Designing a minibinder against the regulator ImmR

A histidine sits on a helix of ImmR, an HTH-type transcriptional regulator from Bacillota, offering a ring that can both pack against side chains and form hydrogen bonds. The surface around it is the target of a 77-residue minibinder, which faces it with its second and fourth helices.

Target sequence: MLKDEIGQRLKRCRLKRKYSQEHIAAVLNCSQASYALYESGKRMIPIEKLIVLAKYYKVSTDYFLGIRLRNLE

Starting binder: MEEEILREVDRILKNSSLEEYEKFGGFSEIVMKNKGLSEEAIDEIIRRFLASAKDLKEARKLSRLLKKDWARVQAEA

Backbone model:
Amino acid sequence: MLKDEIGQRLKRCRLKRKYSQEHIAAVLNCSQASYALYESGKRMIPIEKLIVLAKYYKVSTDYFLGIRLRNLE
Amino acid sequence: MEEEILREVDRILKNSSLEEYEKFGGFSEIVMKNKGLSEEAIDEIIRRFLASAKDLKEARKLSRLLKKDWARVQAEA
């Protein structure tokens, strides 16, 4: 499911940088429990928070969505 | 050298095109990647972030959590 793929990439990105869930929850201004639900895929992360993390990590939002950009011309 | 790291952090903090959380993400990555940073260097980085912070309560919270993460990583090494 999309929530699961997003959650896995959120977790991968955080662990690569060795941040705690508490740290990222603070960046998103949400509880650590809420952030844990996003990572586990039990709750869909709101798009505005995903945008914050994309900018925080200096990655495209497409990275989290698992979308490979295609030429749609 | 820690002096070069502090200069890079200053460049990030002075970049008016970055939102505060982007500035924090920039220097926190530097802190977490440079395993040999002293506690004094990290405290100085935090002091500079706090001096420039728009929302001091949020900046203190983020800084505390960064230092907690840094300390955990140091203990695991």
């Amino acid at each position: 499911m999309l929530k699961d793929e997003i959650g896995q990439r959120l977790k991968r990105c955080r662990l690569k940088r060795k941040y705690s869930q508490e740290h990222i929850a603070a960046v998103l201004n949400c509880s650590q429990a809420s952030y844990a639900l996003y990572e586990s895929g039990k709750r869909m992360i709101p798009i505005e928070k995903l945008i914050v993390l994309a900018k925080y990590y200096k990655v495209s939002t497409d990275y989290f969505l698992g979308i490979r950009l295609r030429n749609l011309e | 050298m820690e002096e070069e790291i502090l200069r890079e952090v200053d460049r990030i903090l002075k970049n008016s095109s970055l939102e505060e959380y982007e500035k924090f993400g920039g220097f926190s990555e530097i802190v977490m990647k440079n395993k040999g940073l002293s506690e004094e260097a990290i405290d100085e980085i935090i002091r500079r972030f706090l001096a420039s912070a728009k929302d001091l309560k949020e900046a203190r919270k983020l800084s505390r959590l960064l230092k907690k993460d840094w300390a955990r990583v140091q203990a695991e090494a």

Each step makes one or two replacements in the parent sequence, meaning the best binder so far. All structures and effects here are a structural model's predictions, plausible but untested by experiment.

Problem: Binder Met32, on helix 2, rests against target Lys18 and Tyr19. Binder Asp69, on helix 4, touches that tyrosine and hydrogen-bonds to target Ser20 and His23. What do M32K and D69E do together?

Solution: The pair ranks far worse, and the model cannot place the binder reliably. This step cannot separate the effects of the two replacements.

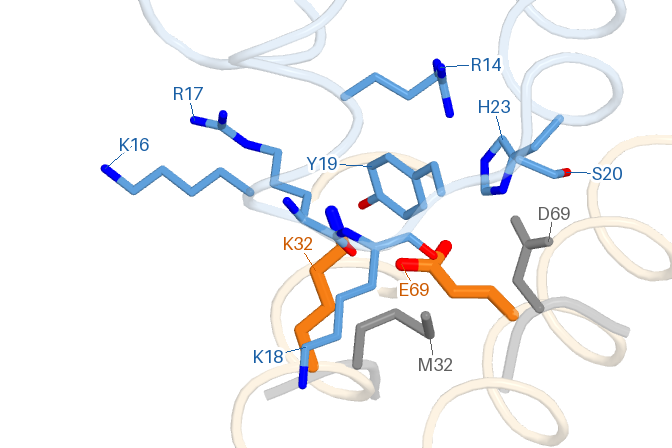
M32K and D69E overlaid on the parent's pose near target Lys18, Tyr19, Ser20 and His23, with old side chains gray, new ones orange and target residues blue. These views use one predicted model apiece and draw its polar contacts as dashes; the text counts only contacts that most of the models share.

Problem: On helix 4, binder Leu65 lies against target Glu22 and His23. How does the shorter side chain of L65V fare?

Solution: The modelled interface improves, and L65V enters the parent sequence. Valine keeps both contacts and adds target Ala26, while binder Phe24 reaches target Val27 and binder Lys61 bonds to target Asn29. The helices may be settling into a closer fit.

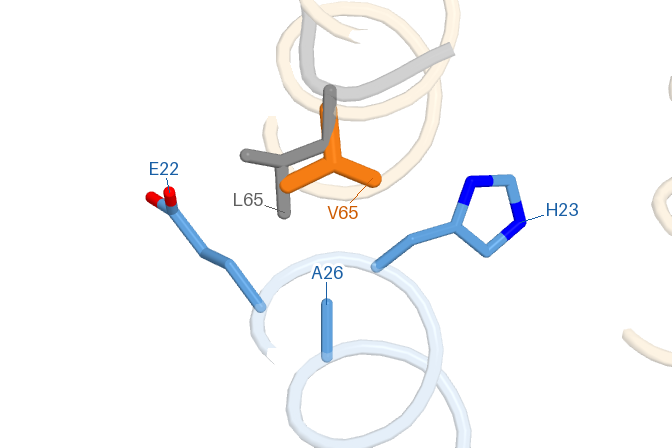
L65V with target Glu22, His23 and Ala26.

Problem: Binder Glu29, on helix 2, forms a salt bridge with target Lys58 and a backbone hydrogen bond to target Tyr19. What follows from E29T?

Solution: Binding is predicted to weaken sharply, with no dependable arrangement of the complex. Threonine removes the charge and, being branched near the backbone, suits helices less well. Either could contribute.

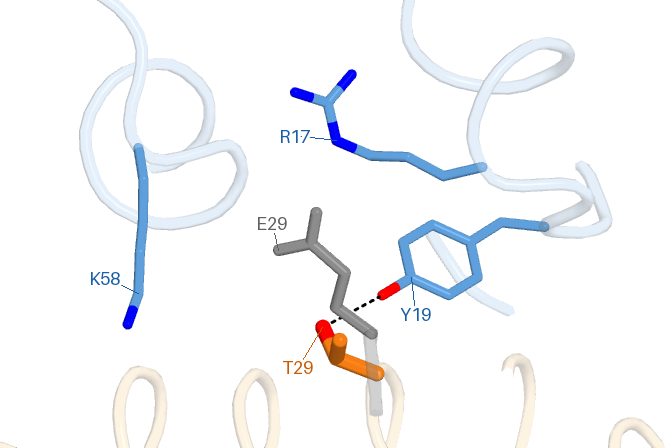
E29T with target Arg17, Tyr19 and Lys58.

Problem: From helix 4, binder Arg72 hydrogen-bonds to the backbone of target Lys18. What happens when R72E reverses its charge?

Solution: By the model, this variant is much less likely to bind, and its position is uncertain. Glutamate cannot donate a hydrogen bond to a backbone carbonyl, which may explain the loss.

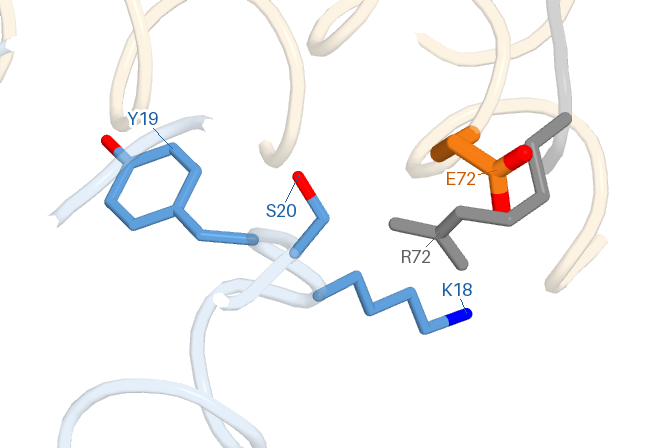
R72E overlaid on the parent's pose near target Lys18, Tyr19 and Ser20.

Problem: Binder Asp69 nestles against target Tyr19, Ser20 and His23, bonding to the histidine and to the serine's side chain and backbone. What does D69E do alone?

Solution: It ranks far worse, and no trustworthy complex emerges. The charge is unchanged, so the extra carbon probably carries the carboxylate past its partners.

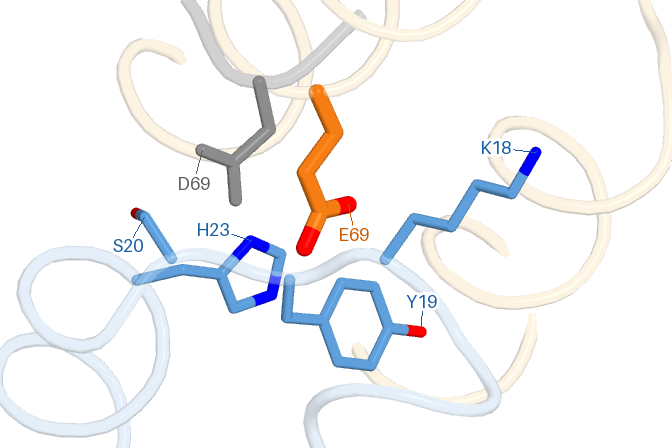
D69E overlaid on the parent's pose near target Tyr19, Ser20 and His23.

Problem: R72K keeps the positive charge of the binder arginine that bonds to the backbone of target Lys18. How does lysine compare?

Solution: The replacement is predicted to impair binding severely, again leaving the docking unresolved. Charge alone seems insufficient, and arginine's reach and flat, hydrogen-bonding tip are probably what count.

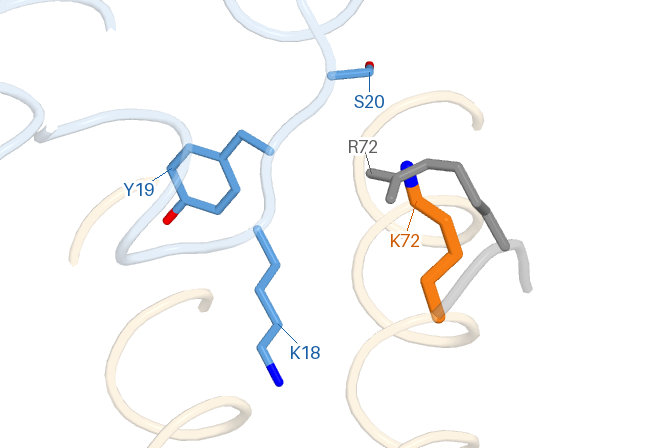
R72K with target Lys18, Tyr19 and Ser20.

Problem: Binder Glu58, on helix 4, only grazes target Ala26. What comes of E58Y?

Solution: The modelled interface improves greatly, and E58Y joins L65V in the parent sequence. The tyrosine lies against target Val27 and Asn29 and hydrogen-bonds to the valine's backbone. It appears to turn a nearly idle position into an anchor.

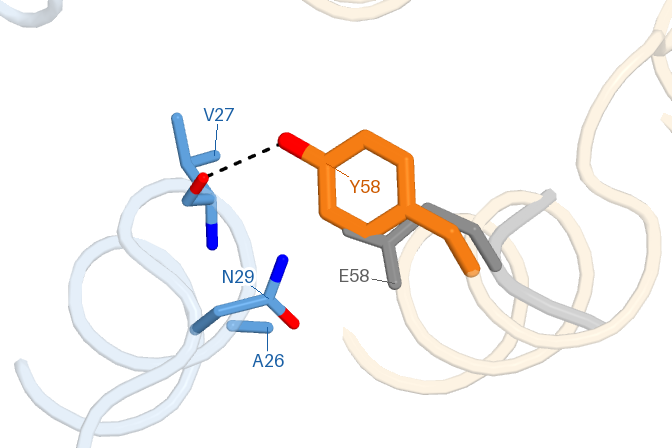
E58Y with target Ala26, Val27 and Asn29.

Problem: Binder Phe24, on helix 2, sits among target His23, Val27 and Tyr56. What is the effect of adding a hydroxyl with F24Y?

Solution: The design ranks far worse. The new tyrosine bonds to target His23 but leaves Tyr56, and binder Tyr21 and Ser28 lose contact with target Lys55 and Tyr19, respectively. Making room for a polar group probably shifts helix 2, costing more than the bond returns.

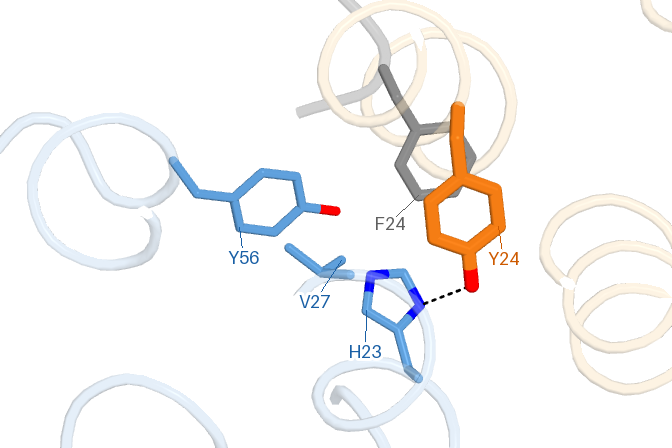
F24Y with target His23, Val27 and Tyr56.

Problem: With Tyr58 now in the binder, its Asp69 still bonds to target Ser20 and His23. How does D69E fare in this setting?

Solution: It is predicted to weaken binding. The complex now has a defined shape, in which glutamate keeps the bond to target His23 but loses Ser20 and Tyr19. This supports the idea that the site fits the shorter acid.

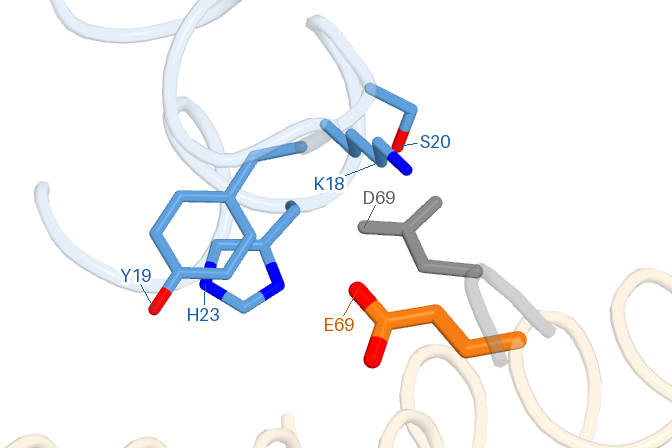
D69E with target Lys18, Tyr19, Ser20 and His23.

Problem: Binder Gly25, on helix 2, makes only glancing contact with target Tyr19 and Tyr56. What happens when G25V gives it a side chain?

Solution: The modelled interface deteriorates badly, although valine meets target Tyr56 and binder Leu66 gains contact with target His23. These contacts do not explain the result, though space between the chains may be tight here.

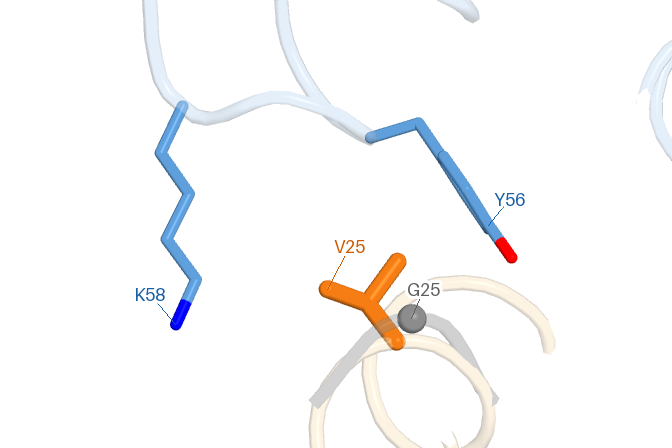
G25V with target Tyr56 and Lys58.

Problem: Binder Lys61, on helix 4, leans on target Ala26 and hydrogen-bonds to target Asn29. What does the uncharged K61M do?

Solution: The variant is less likely to bind, by the model. Methionine touches both residues but makes no hydrogen bond, and binder Tyr58 loses its packing against target Val27. A polar tip seems useful here.

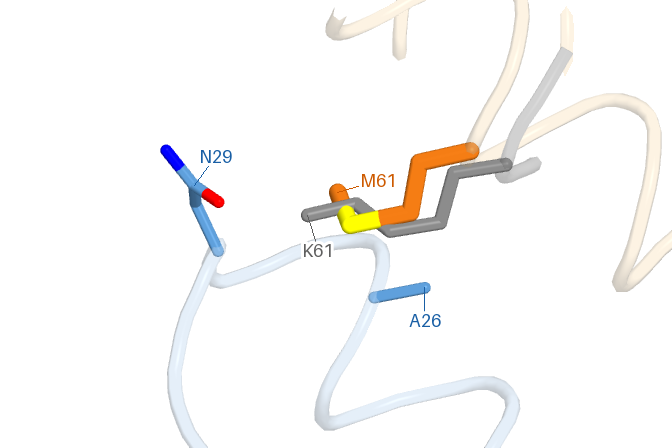
K61M with target Ala26 and Asn29.

Problem: On helix 2, binder Ser28 touches target Tyr19. What if S28A removes its hydroxyl?

Solution: The ranking hardly moves, so the parent sequence keeps serine. Alanine touches the same tyrosine, suggesting the hydroxyl is dispensable, even though binder Phe24 slips away from target His23 and Val27.

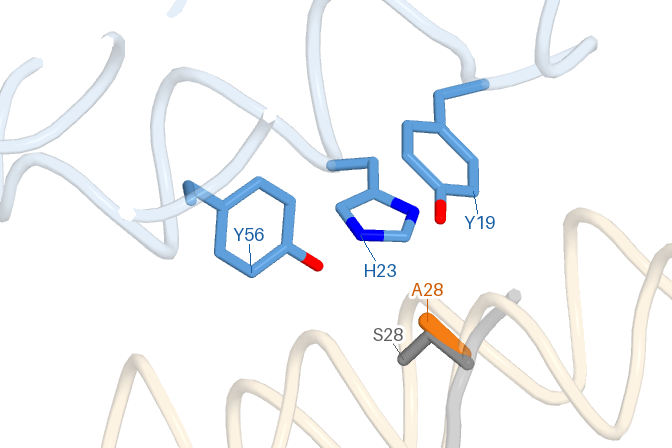
S28A with target Tyr19, His23 and Tyr56.

Problem: Binder Lys61 contacts target Ala26 and Asn29, while binder Lys68, further along helix 4, forms a salt bridge with target Glu22. How do K61F and K68Y fare together?

Solution: They rank far worse, and the model settles on no reliable placement. Losing both lysines' polar contacts or accommodating two rings could be responsible, but neither replacement can be singled out.

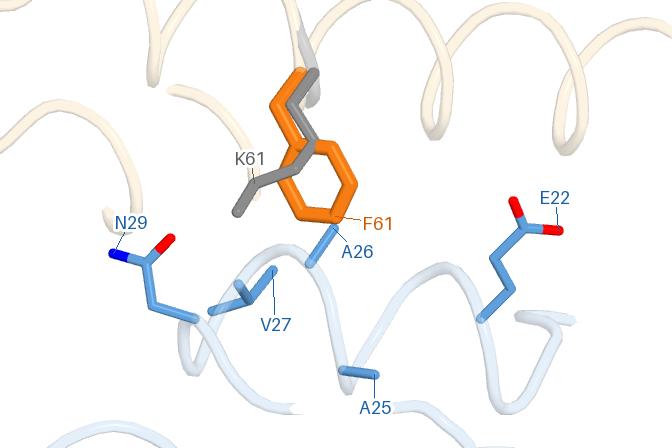
K61F overlaid on the parent's pose near target Glu22, Ala26 and Asn29.

Problem: Binder Met32 lies along target Lys18 and Tyr19. What does M32R change?

Solution: It is predicted to impair binding. Arginine stays on target Tyr19 and bonds to the backbone of target Arg17 and Lys18, but other contacts go, including binder Leu62 against target Val27. A positive charge may be unwelcome beside this already positive stretch.

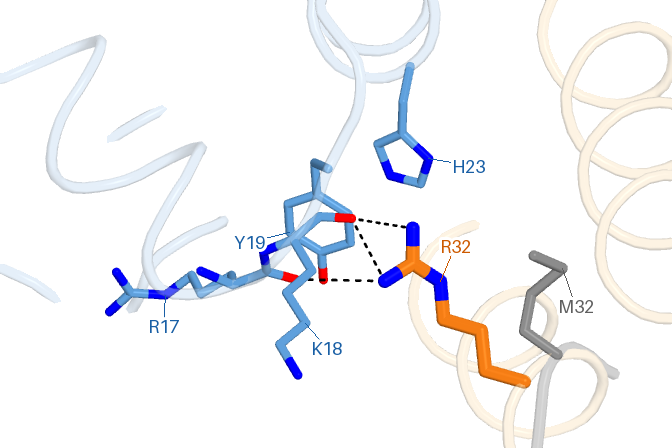
M32R near target Arg17, Lys18 and Tyr19, with the parent overlaid on the variant's pose.

Problem: D69N keeps the size of binder Asp69, the partner of target Ser20 and His23, while removing its charge. What is the result?

Solution: The modelled interface deteriorates sharply. Asparagine holds only the bond to target His23. Taken with D69E, this suggests that both aspartate's length and its carboxylate matter.

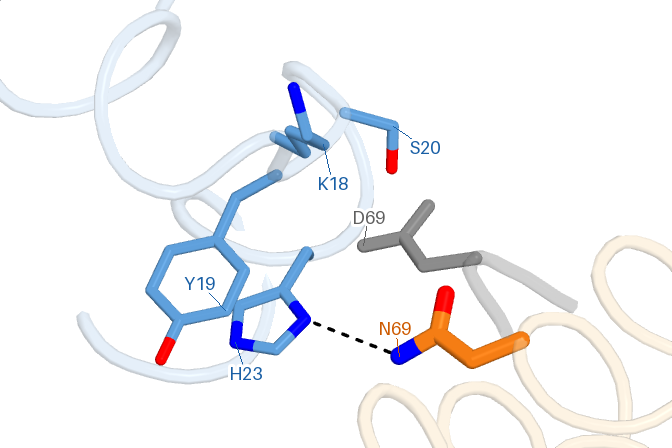
D69N with target Tyr19, Ser20 and His23.

Problem: Near the end of helix 4, binder Val73 touches target Lys18. How does the larger V73Y compare?

Solution: Predicted binding is about the same, and valine stays. Tyrosine meets the same lysine, while binder Glu29 trades its salt bridge from target Lys58 to Arg17. This edge apparently has room for bulk without rewarding it.

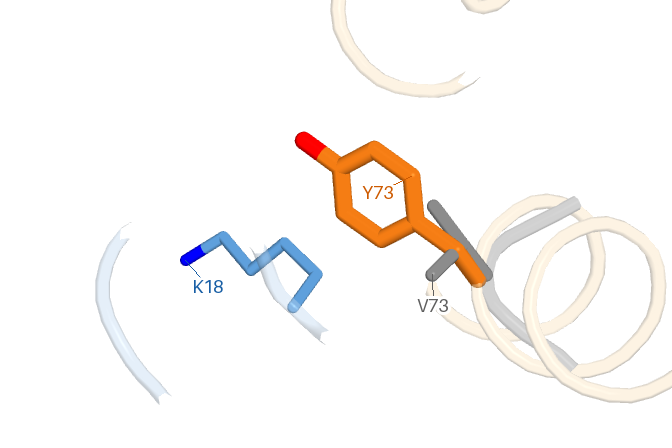
V73Y with target Lys18.

Problem: Binder Tyr58 covers target Val27 and Asn29 and bonds to the valine's backbone. What does Y58W do?

Solution: The two rank about level, so tyrosine is retained. Tryptophan still contacts target Val27 and bonds to the backbone of target Ala26 instead. Either ring seems able to combine packing with a hydrogen-bond donor.

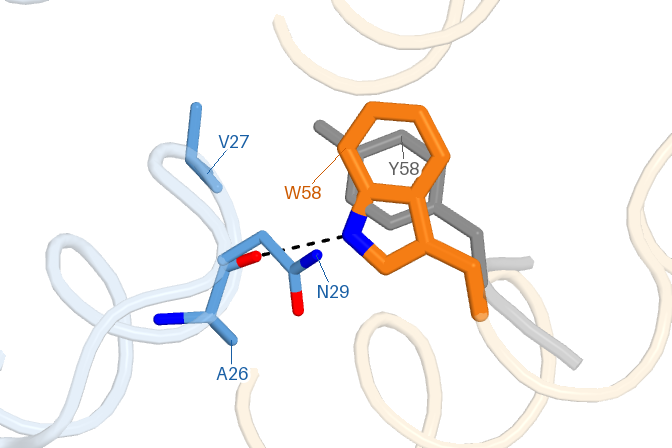
Y58W with target Ala26, Val27 and Asn29.

Problem: Binder Lys61 contacts target Ala26 and Asn29, and one turn away binder Val65 rests on target Glu22, His23 and Ala26. What happens with K61R and V65R together?

Solution: Binding is predicted to strengthen, and both enter the parent sequence. Binder Arg61 keeps the lysine's contacts and adds hydrogen bonds to the backbone of target Ala25 and Cys30, while binder Arg65 keeps the valine's partners. The added bonds may outweigh losses on helix 2, including the salt bridge to target Lys58, but the credit belongs to the pair.

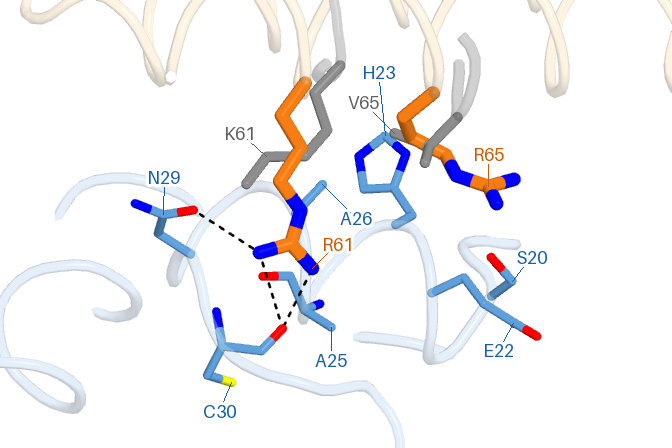
K61R and V65R with target Glu22, His23, Ala25, Ala26, Asn29 and Cys30.

Problem: Binder Arg61 now lies over target Ala26 and bonds to target Ala25, Asn29 and Cys30. What follows from R61D?

Solution: The variant ranks worse. Aspartate merely brushes target Asn29, probably because it is too short and has no donor to offer the backbone carbonyls.

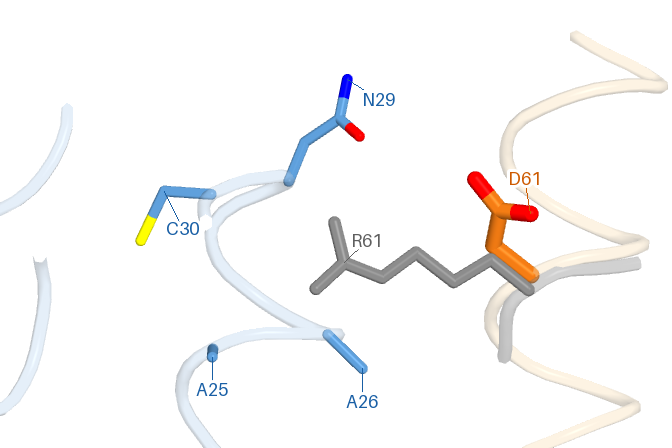
R61D with target Ala25, Ala26, Asn29 and Cys30.

The best design carries E58Y, K61R and L65R, the last by way of valine. It ranks far better than the start, and the model is confident of its interface.

Final binder: MEEEILREVDRILKNSSLEEYEKFGGFSEIVMKNKGLSEEAIDEIIRRFLASAKDLKYARRLSRRLKKDWARVQAEA

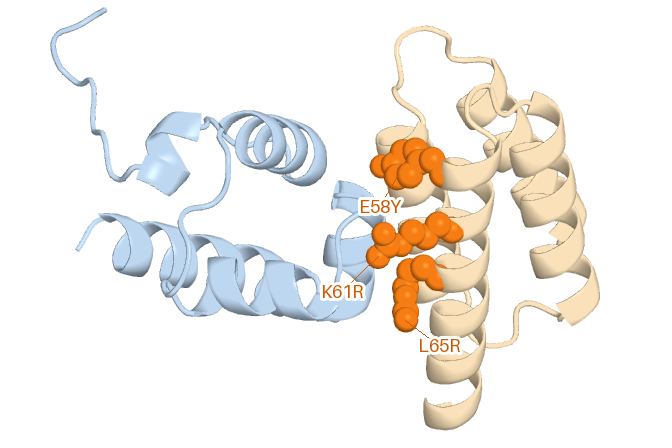
The final complex, with the target pale blue, the binder pale orange and side chains that differ from the start as orange spheres.

On binder helix 4, the predictions favor side chains that combine packing with hydrogen bonds to the target's backbone: tyrosine or tryptophan at 58, beside target Val27, and a long donor at 61, beside target Asn29. Arginine there does best in company with arginine at 65, which covers target Glu22, His23 and Ala26. Binder position 69 favors aspartate, facing target His23, and 72 favors arginine, although its backbone bond is absent from the final model.

On helix 2, the predictions favor largely nonpolar contact, with binder Tyr21 against target Val27, Val52, Lys55 and Tyr56, binder Phe24 against target His23, Val27 and Tyr56, and binder Met32 against target Tyr19. Binder positions 28 and 73 tolerate alanine and tyrosine, respectively. The binder changes to avoid, by the model, are a hydroxyl at 24, valine at 25, threonine at 29, a positive charge at 32, methionine or aspartate at 61, and even close chemical relatives at 69 and 72.